# Minibinder variants against a Sphingomonadales endonuclease

The target was an endonuclease from Sphingomonadales, or possibly one domain of it.

Target sequence: MKTFIMIAASTCMIAVGASAADARARGGHFSVQGSGGRGLNVSRSINRQPGSVAATRSIQTNGGHGVTTTRGGSWSNGVYSGGATHTTNNGTTWGRSTSATANPNGGGSFNSTVTGPAGGHATVSGSTGQQ

Starting binder: DDEEQEEVMEYLDMLMDAYFDAKASEKSKESERIIEIVRRSFESFIKKLKKGPSASLYDIALAMYNALFNQ

All structures and outcomes here are computational predictions, untested by experiment.

## The contact faces of helices 1 and 3

The first mutant, M9I in binder helix 1, was predicted to destabilize the complex severely, so the starting design remained the baseline. Met9 had rested against target Trp75 and Tyr80, and with isoleucine the binder could not be placed reliably. A side chain branched close to the backbone may fit these rings less well than flexible methionine.

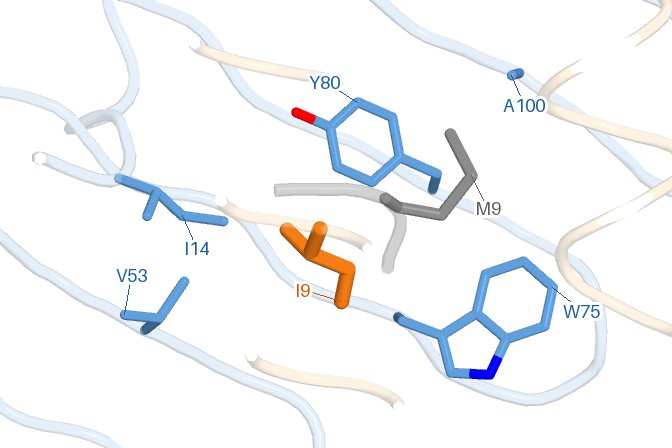
Binder M9I, with the old side chain gray, the new one orange, and target residues including Trp75 and Tyr80 blue. Dashes in these pictures mark polar contacts in a single prediction; the text goes by what most predictions agree on, which may be fewer bonds.

I60D, in helix 3, also made predicted binding far weaker and was dropped. Ile60 had covered target Trp75, Ala100, Thr101, Ala102 and Gly108, whereas the mutant had no dependable binding mode. Burying a carboxylate on this largely nonpolar patch was probably costly.

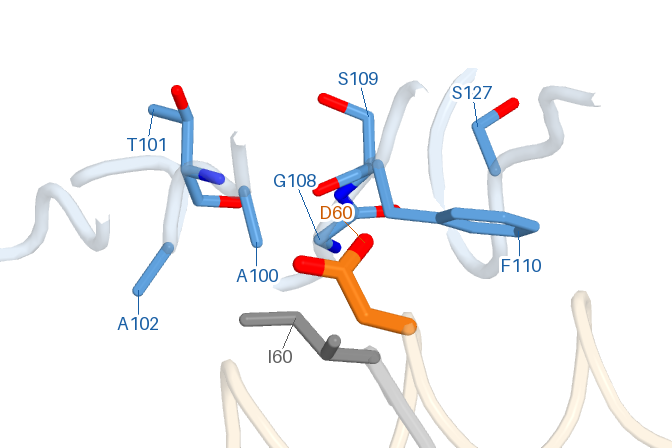
Binder I60D, overlaid on the baseline pose beside target Ala100, Thr101, Ala102 and Gly108.

F20Y, in helix 1, left predicted binding essentially unchanged and was not kept. Tyrosine preserved the ring's contacts with target Val114 and Val124 and also reached Arg96. The added hydroxyl seemed to be tolerated without benefit.

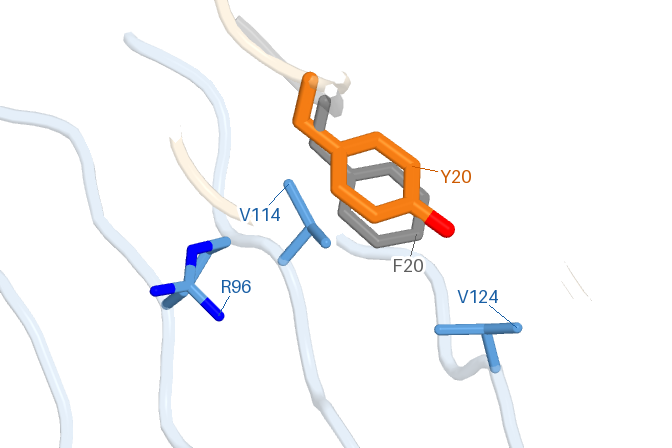
Binder F20Y beside target Arg96, Val114 and Val124.

Combining F20Y with the helix 3 replacements D59S and I60T made little difference to predicted stability, and the baseline stood. Ser59 hydrogen-bonded to the target backbone at Gly106 instead of Gly107. Thr60 traded isoleucine's nonpolar contacts for a hydrogen bond to the backbone of target Thr101. Gains and losses may have cancelled.

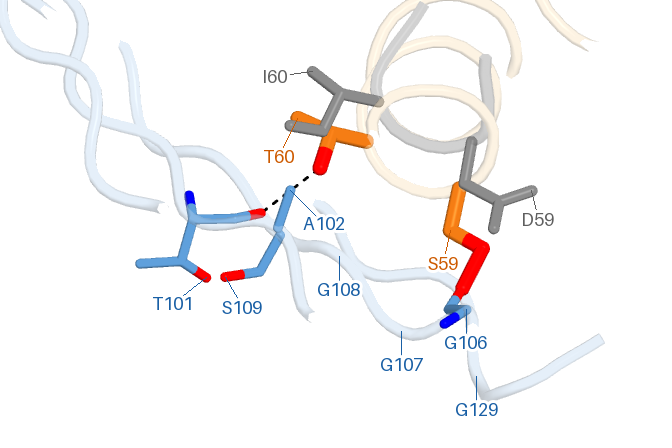
Binder D59S and I60T near target Thr101, Gly106 and Gly107.

## Helix 1 and the target's arginines and aromatic rings

Predicted binding was far weaker with D2E, Y11W and D17Y together, and the mutant, which had no reliable pose, was discarded. Binder Asp2 had touched target Trp75, while binder Tyr11 had no consistent partner. Asp17 had formed salt bridges with target Arg71 and Arg96 and a hydrogen bond with His86. Losing that network was a plausible cause, although D17Y was never tested alone.

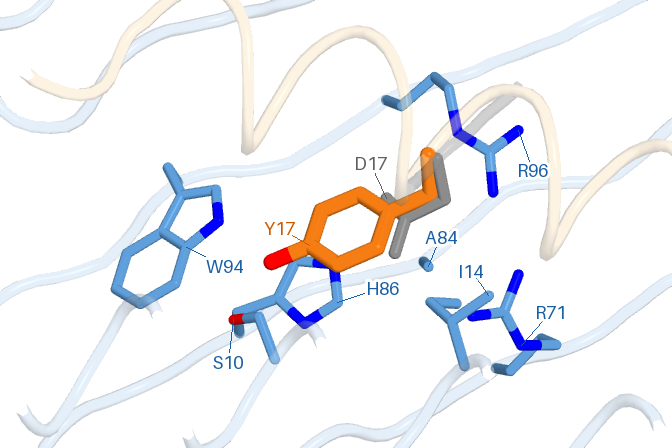
Binder D17Y, overlaid on the baseline pose among target Arg71, His86, Trp94 and Arg96.

D21N was predicted to stabilize the complex and became the baseline. Asparagine retained the hydrogen bond to target Trp94, and binder Asp13 gained one to the backbone of target Gly83. Removing a charge from this very acidic helix may have helped, but the contact at position 21 did not itself explain the gain.

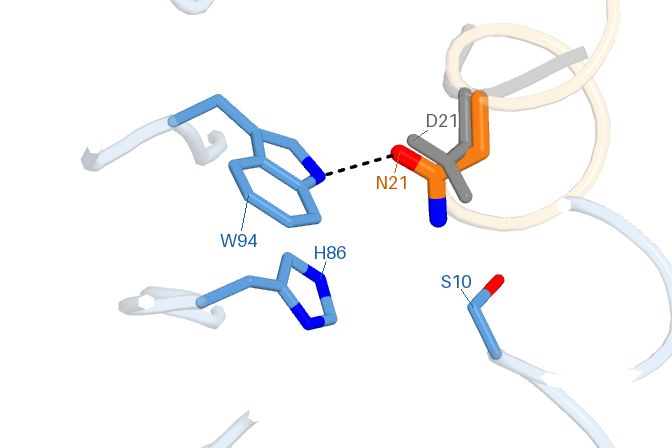
Binder D21N beside target His86 and Trp94.

M9F sharply weakened predicted binding and was rejected. Where methionine had fitted against target Trp75 and Tyr80, phenylalanine left the binder's placement uncertain. Together with M9I, this suggested that the site required a particular shape as well as hydrophobicity.

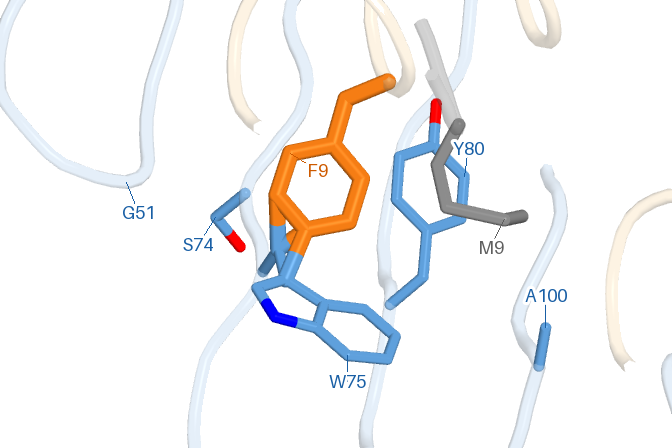
Binder M9F near target Trp75 and Tyr80.

With E6L, predicted binding was stronger, and the replacement joined D21N in the baseline. Leucine gave up glutamate's salt bridge to target Arg48 and its contact with Val53, but kept Gly51, Ser52, Ser74 and Trp75 and added Tyr80. A nonpolar side chain apparently suited this aromatic neighborhood enough to outweigh the lost ion pair.

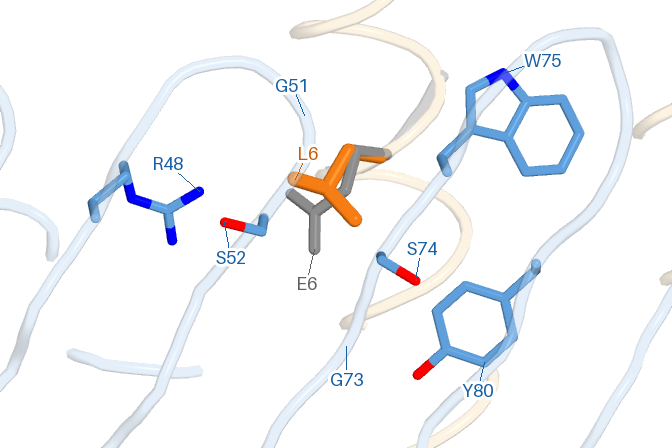
Binder E6L near target Arg48, Trp75 and Tyr80, with the old binder overlaid on the new pose.

## Helix 3 and the neighboring helix 2

The helix 3 replacement A63Q was predicted to destabilize the complex and was set aside. Glutamine still lay against target Phe110, Gly126 and Ser127, but a hydrogen bond to the Ser127 backbone replaced alanine's backbone bond to Thr128. The binder shifted, and its Ser56 lost hold of target Ala102 and Asn103, suggesting too little room for the longer side chain.

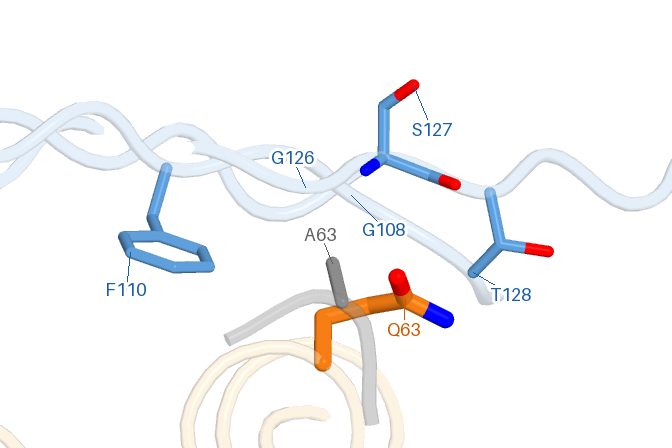
Binder A63Q against target Phe110, Gly126, Ser127 and Thr128.

L49V, in helix 2, had no appreciable effect on predicted binding and was not carried forward. Neither side chain consistently touched the target, which probably explained the tolerance.

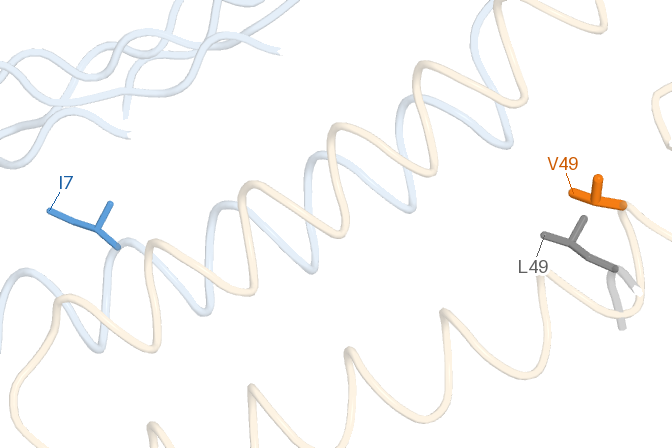
Binder L49V, shown with target Ile7.

## Around target Trp75 and Ala102

A helix 1 mutant carrying D2A, L6F and D13L was predicted to destabilize the complex greatly and was dropped. Ala2 only grazed target Trp75, while Phe6 extended to target Val53 and Gly73. Leu13 forfeited aspartate's salt bridge to target Arg96 and its hydrogen bonds to Tyr80, Thr98 and the Gly83 backbone. The binder moved, and its Glu10 lost the salt bridge to target Arg48. The polar losses were a likely cause, though no replacement was isolated.

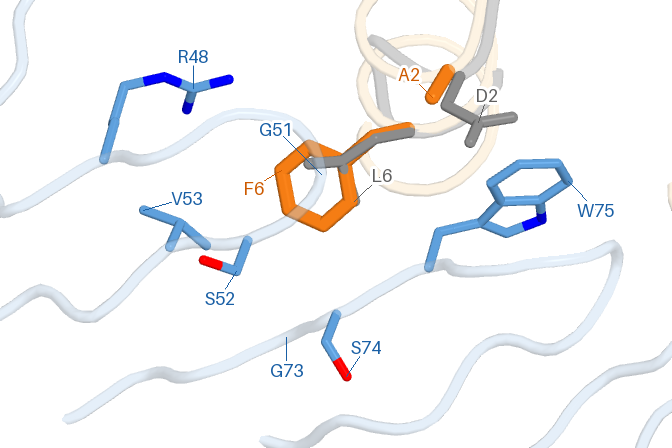
Binder L6F and D2A near target Val53, Gly73 and Trp75.

Predicted binding was weaker with L57Y in helix 3, so leucine stayed. Leu57 had leaned on target Trp75, but tyrosine found no lasting contact, and binder Ser56 parted from target Ala102 and Asn103. The larger ring may not have fitted the space leucine used.

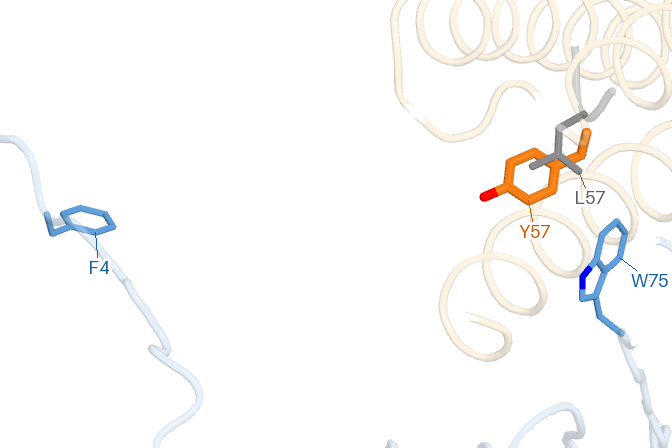
Binder L57Y, shown with target Phe4 and Trp75.

Together, M16T, P53L and S56N gave much weaker predicted binding and were not retained. In helix 1, Met16 had spanned target Arg96 and Phe110, whereas threonine merely brushed Arg96. In helix 3, Asn56 stayed on target Ala102 but lacked serine's hydrogen bond to the Asn103 backbone. Binder position 53 had no regular target partner, though losing proline could have loosened its loop. Any of these changes may have contributed.

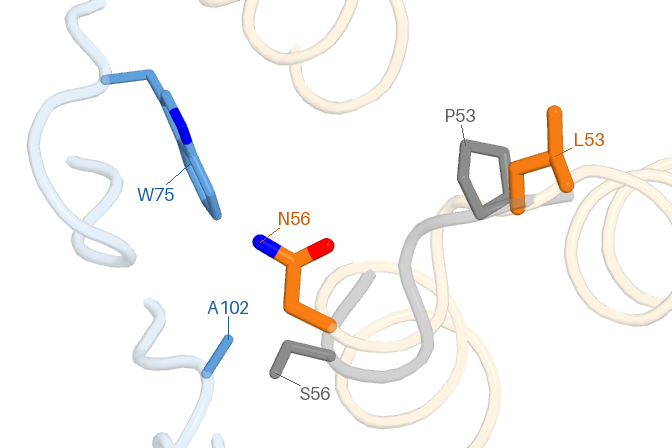
Binder S56N and P53L with target Trp75 and Ala102, the old binder overlaid on the new pose.

I60S was predicted to destabilize the complex, leaving the baseline in place. Serine hydrogen-bonded to the backbone of target Thr101 but lost the packing against Ala100, Thr101, Ala102 and Gly108, and the binder shifted. Threonine had made the same bond in a tolerated combination, hinting that a branched side chain with some nonpolar bulk mattered here.

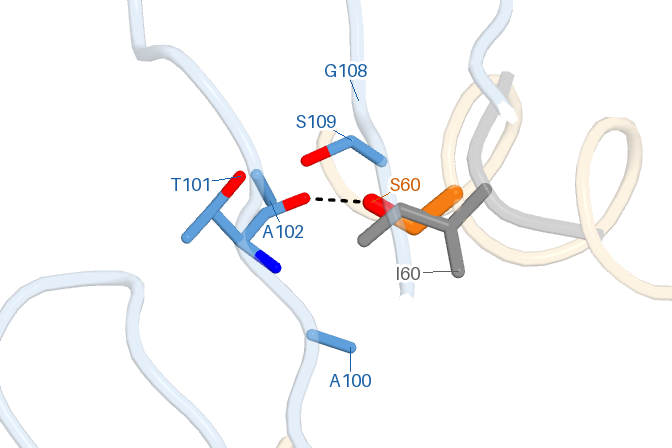
Binder I60S beside target Ala100, Thr101, Ala102 and Gly108.

## The amino-terminal halves of helices 1 and 3

Reversing a helix 1 charge with E3R left predicted stability about level, and the replacement was not adopted. Glu3 had only skimmed target residues Arg48 to Gly51, whereas arginine formed a salt bridge with target Asp22. Binder Asp13 and Ser56 each lost a hydrogen bond to the target backbone, perhaps offsetting it.

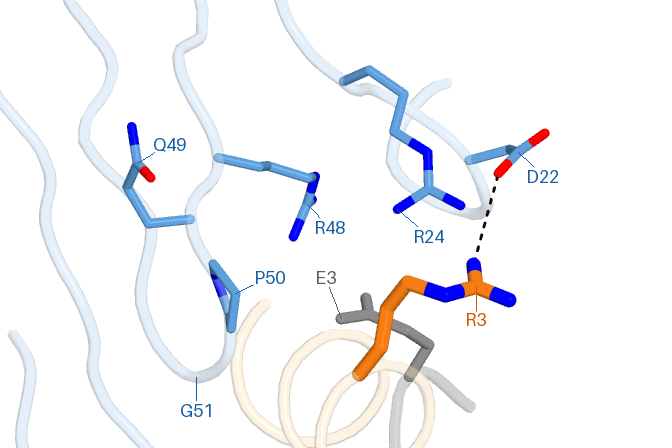
Binder E3R near target Asp22, Arg48 and Pro50.

D59Y, in helix 3, was likewise neutral for predicted binding and was not kept. Tyrosine lost the hydrogen bond to the backbone of target Gly107, stayed against Gly107 and Thr128, and reached Gly129. That bond appeared to be dispensable.

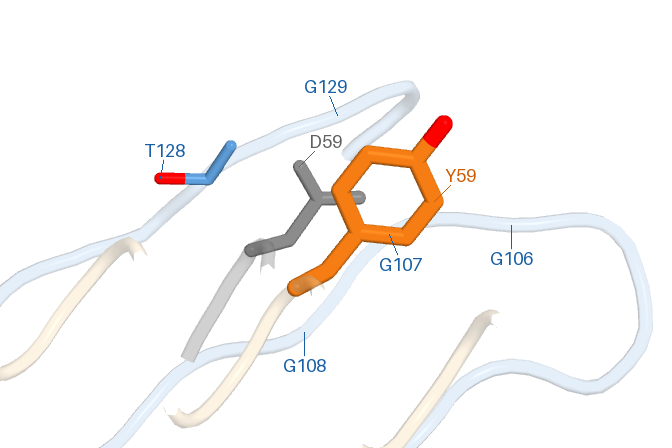
Binder D59Y beside target Gly107, Thr128 and Gly129.

A55K, also in helix 3, strengthened predicted binding and entered the baseline. Alanine had made no sustained target contact, but lysine lay against target Gly106. The binder repositioned, and its Ser56 gained a hydrogen bond to the backbone of target Gly107. With no new salt bridge, lysine's reach may have mattered more than its charge.

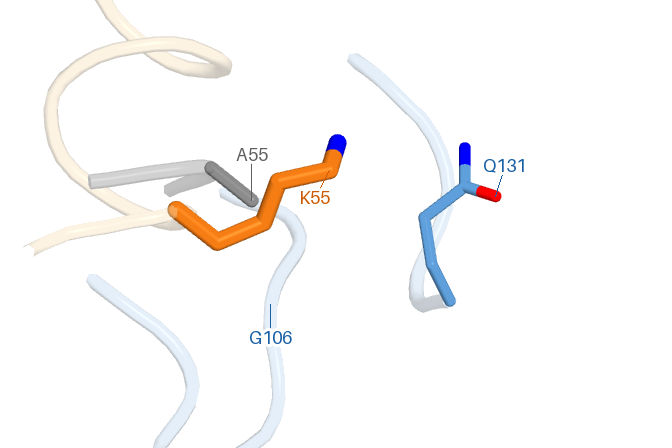
Binder A55K near target Gly106 and Gln131.

The combination of Q5F, M14E and D59N was predicted to stabilize the complex further, and all three were carried forward. Phe5 kept glutamine's contact with target Trp75 without the hydrogen bond. Glu14 stayed against target Arg71, offering a complementary charge, although it was binder Asp17 that gained a salt bridge there relative to the baseline. Asn59 hydrogen-bonded to the backbone of target Gly106 instead of Gly107. The benefit could not be assigned to any one replacement.

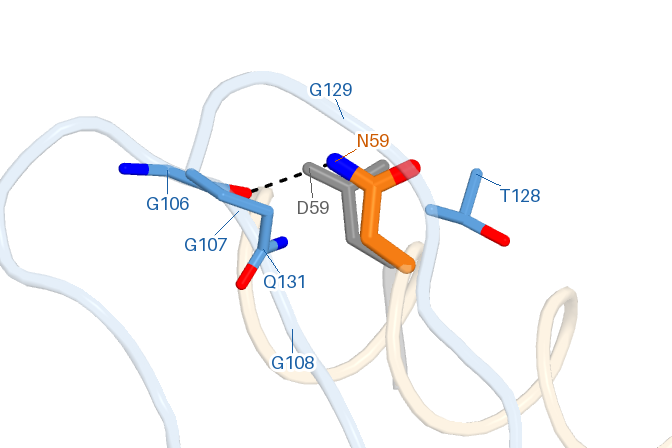
Binder D59N beside target Gly106, Gly107 and Thr128.

M9R made predicted binding far weaker and was rejected. Methionine's fit against target Trp75 and Tyr80 gave way to an unreliable pose. Arginine is also long and flexible, so its charged, bulky tip was the likely difficulty.

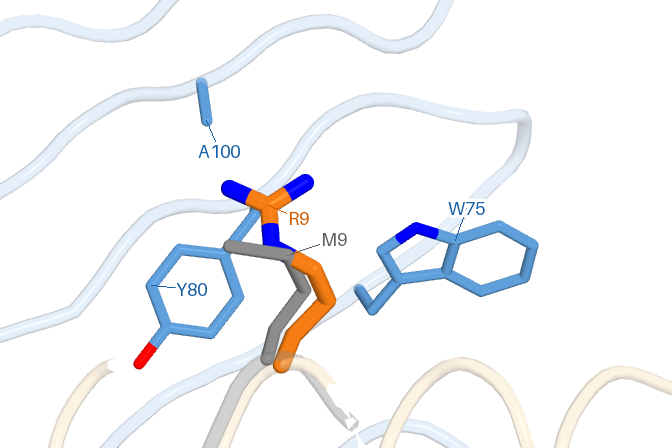
Binder M9R near target Trp75, Tyr80 and Ala100.

## The whole interface

The best design carried Q5F, E6L, M14E, D21N, A55K and D59N. Its interface was modelled with confidence, and its predicted binding was far stronger than the starting binder's.

Final binder: DDEEFLEVMEYLDELMDAYFNAKASEKSKESERIIEIVRRSFESFIKKLKKGPSKSLYNIALAMYNALFNQ

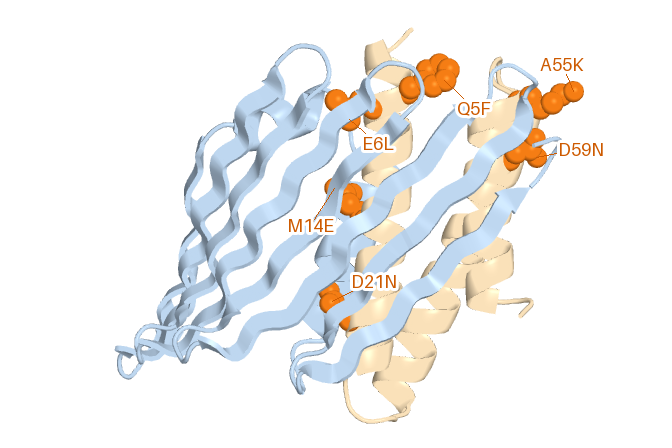
The final complex, with the target pale blue, the binder pale orange and the replaced side chains as orange spheres.

On binder helix 1, the predictions favored nonpolar Leu6 and Met9 against target Trp75 and Tyr80, followed by acidic Glu10, Asp13 and Asp17 facing target Arg48, Arg71 and Arg96. Met16, an aromatic ring at 20 and neutral Asn21 completed that face. Support for Asp13, Met16 and Asp17 came from contacts and combined mutants, and Glu10 was never replaced.

On binder helix 3, they favored Lys55 reaching target Gly106, Ser56 hydrogen-bonding to the target backbone, aliphatic Leu57 and Ile60, and small Ala63. Binder positions 3, 49 and 59 tolerated the replacements tried.

The predictions argued against branched, aromatic or charged residues at binder position 9, aspartate or serine at 60, added bulk at 57 or 63 and, less certainly, removing the carboxylates at 13 and 17.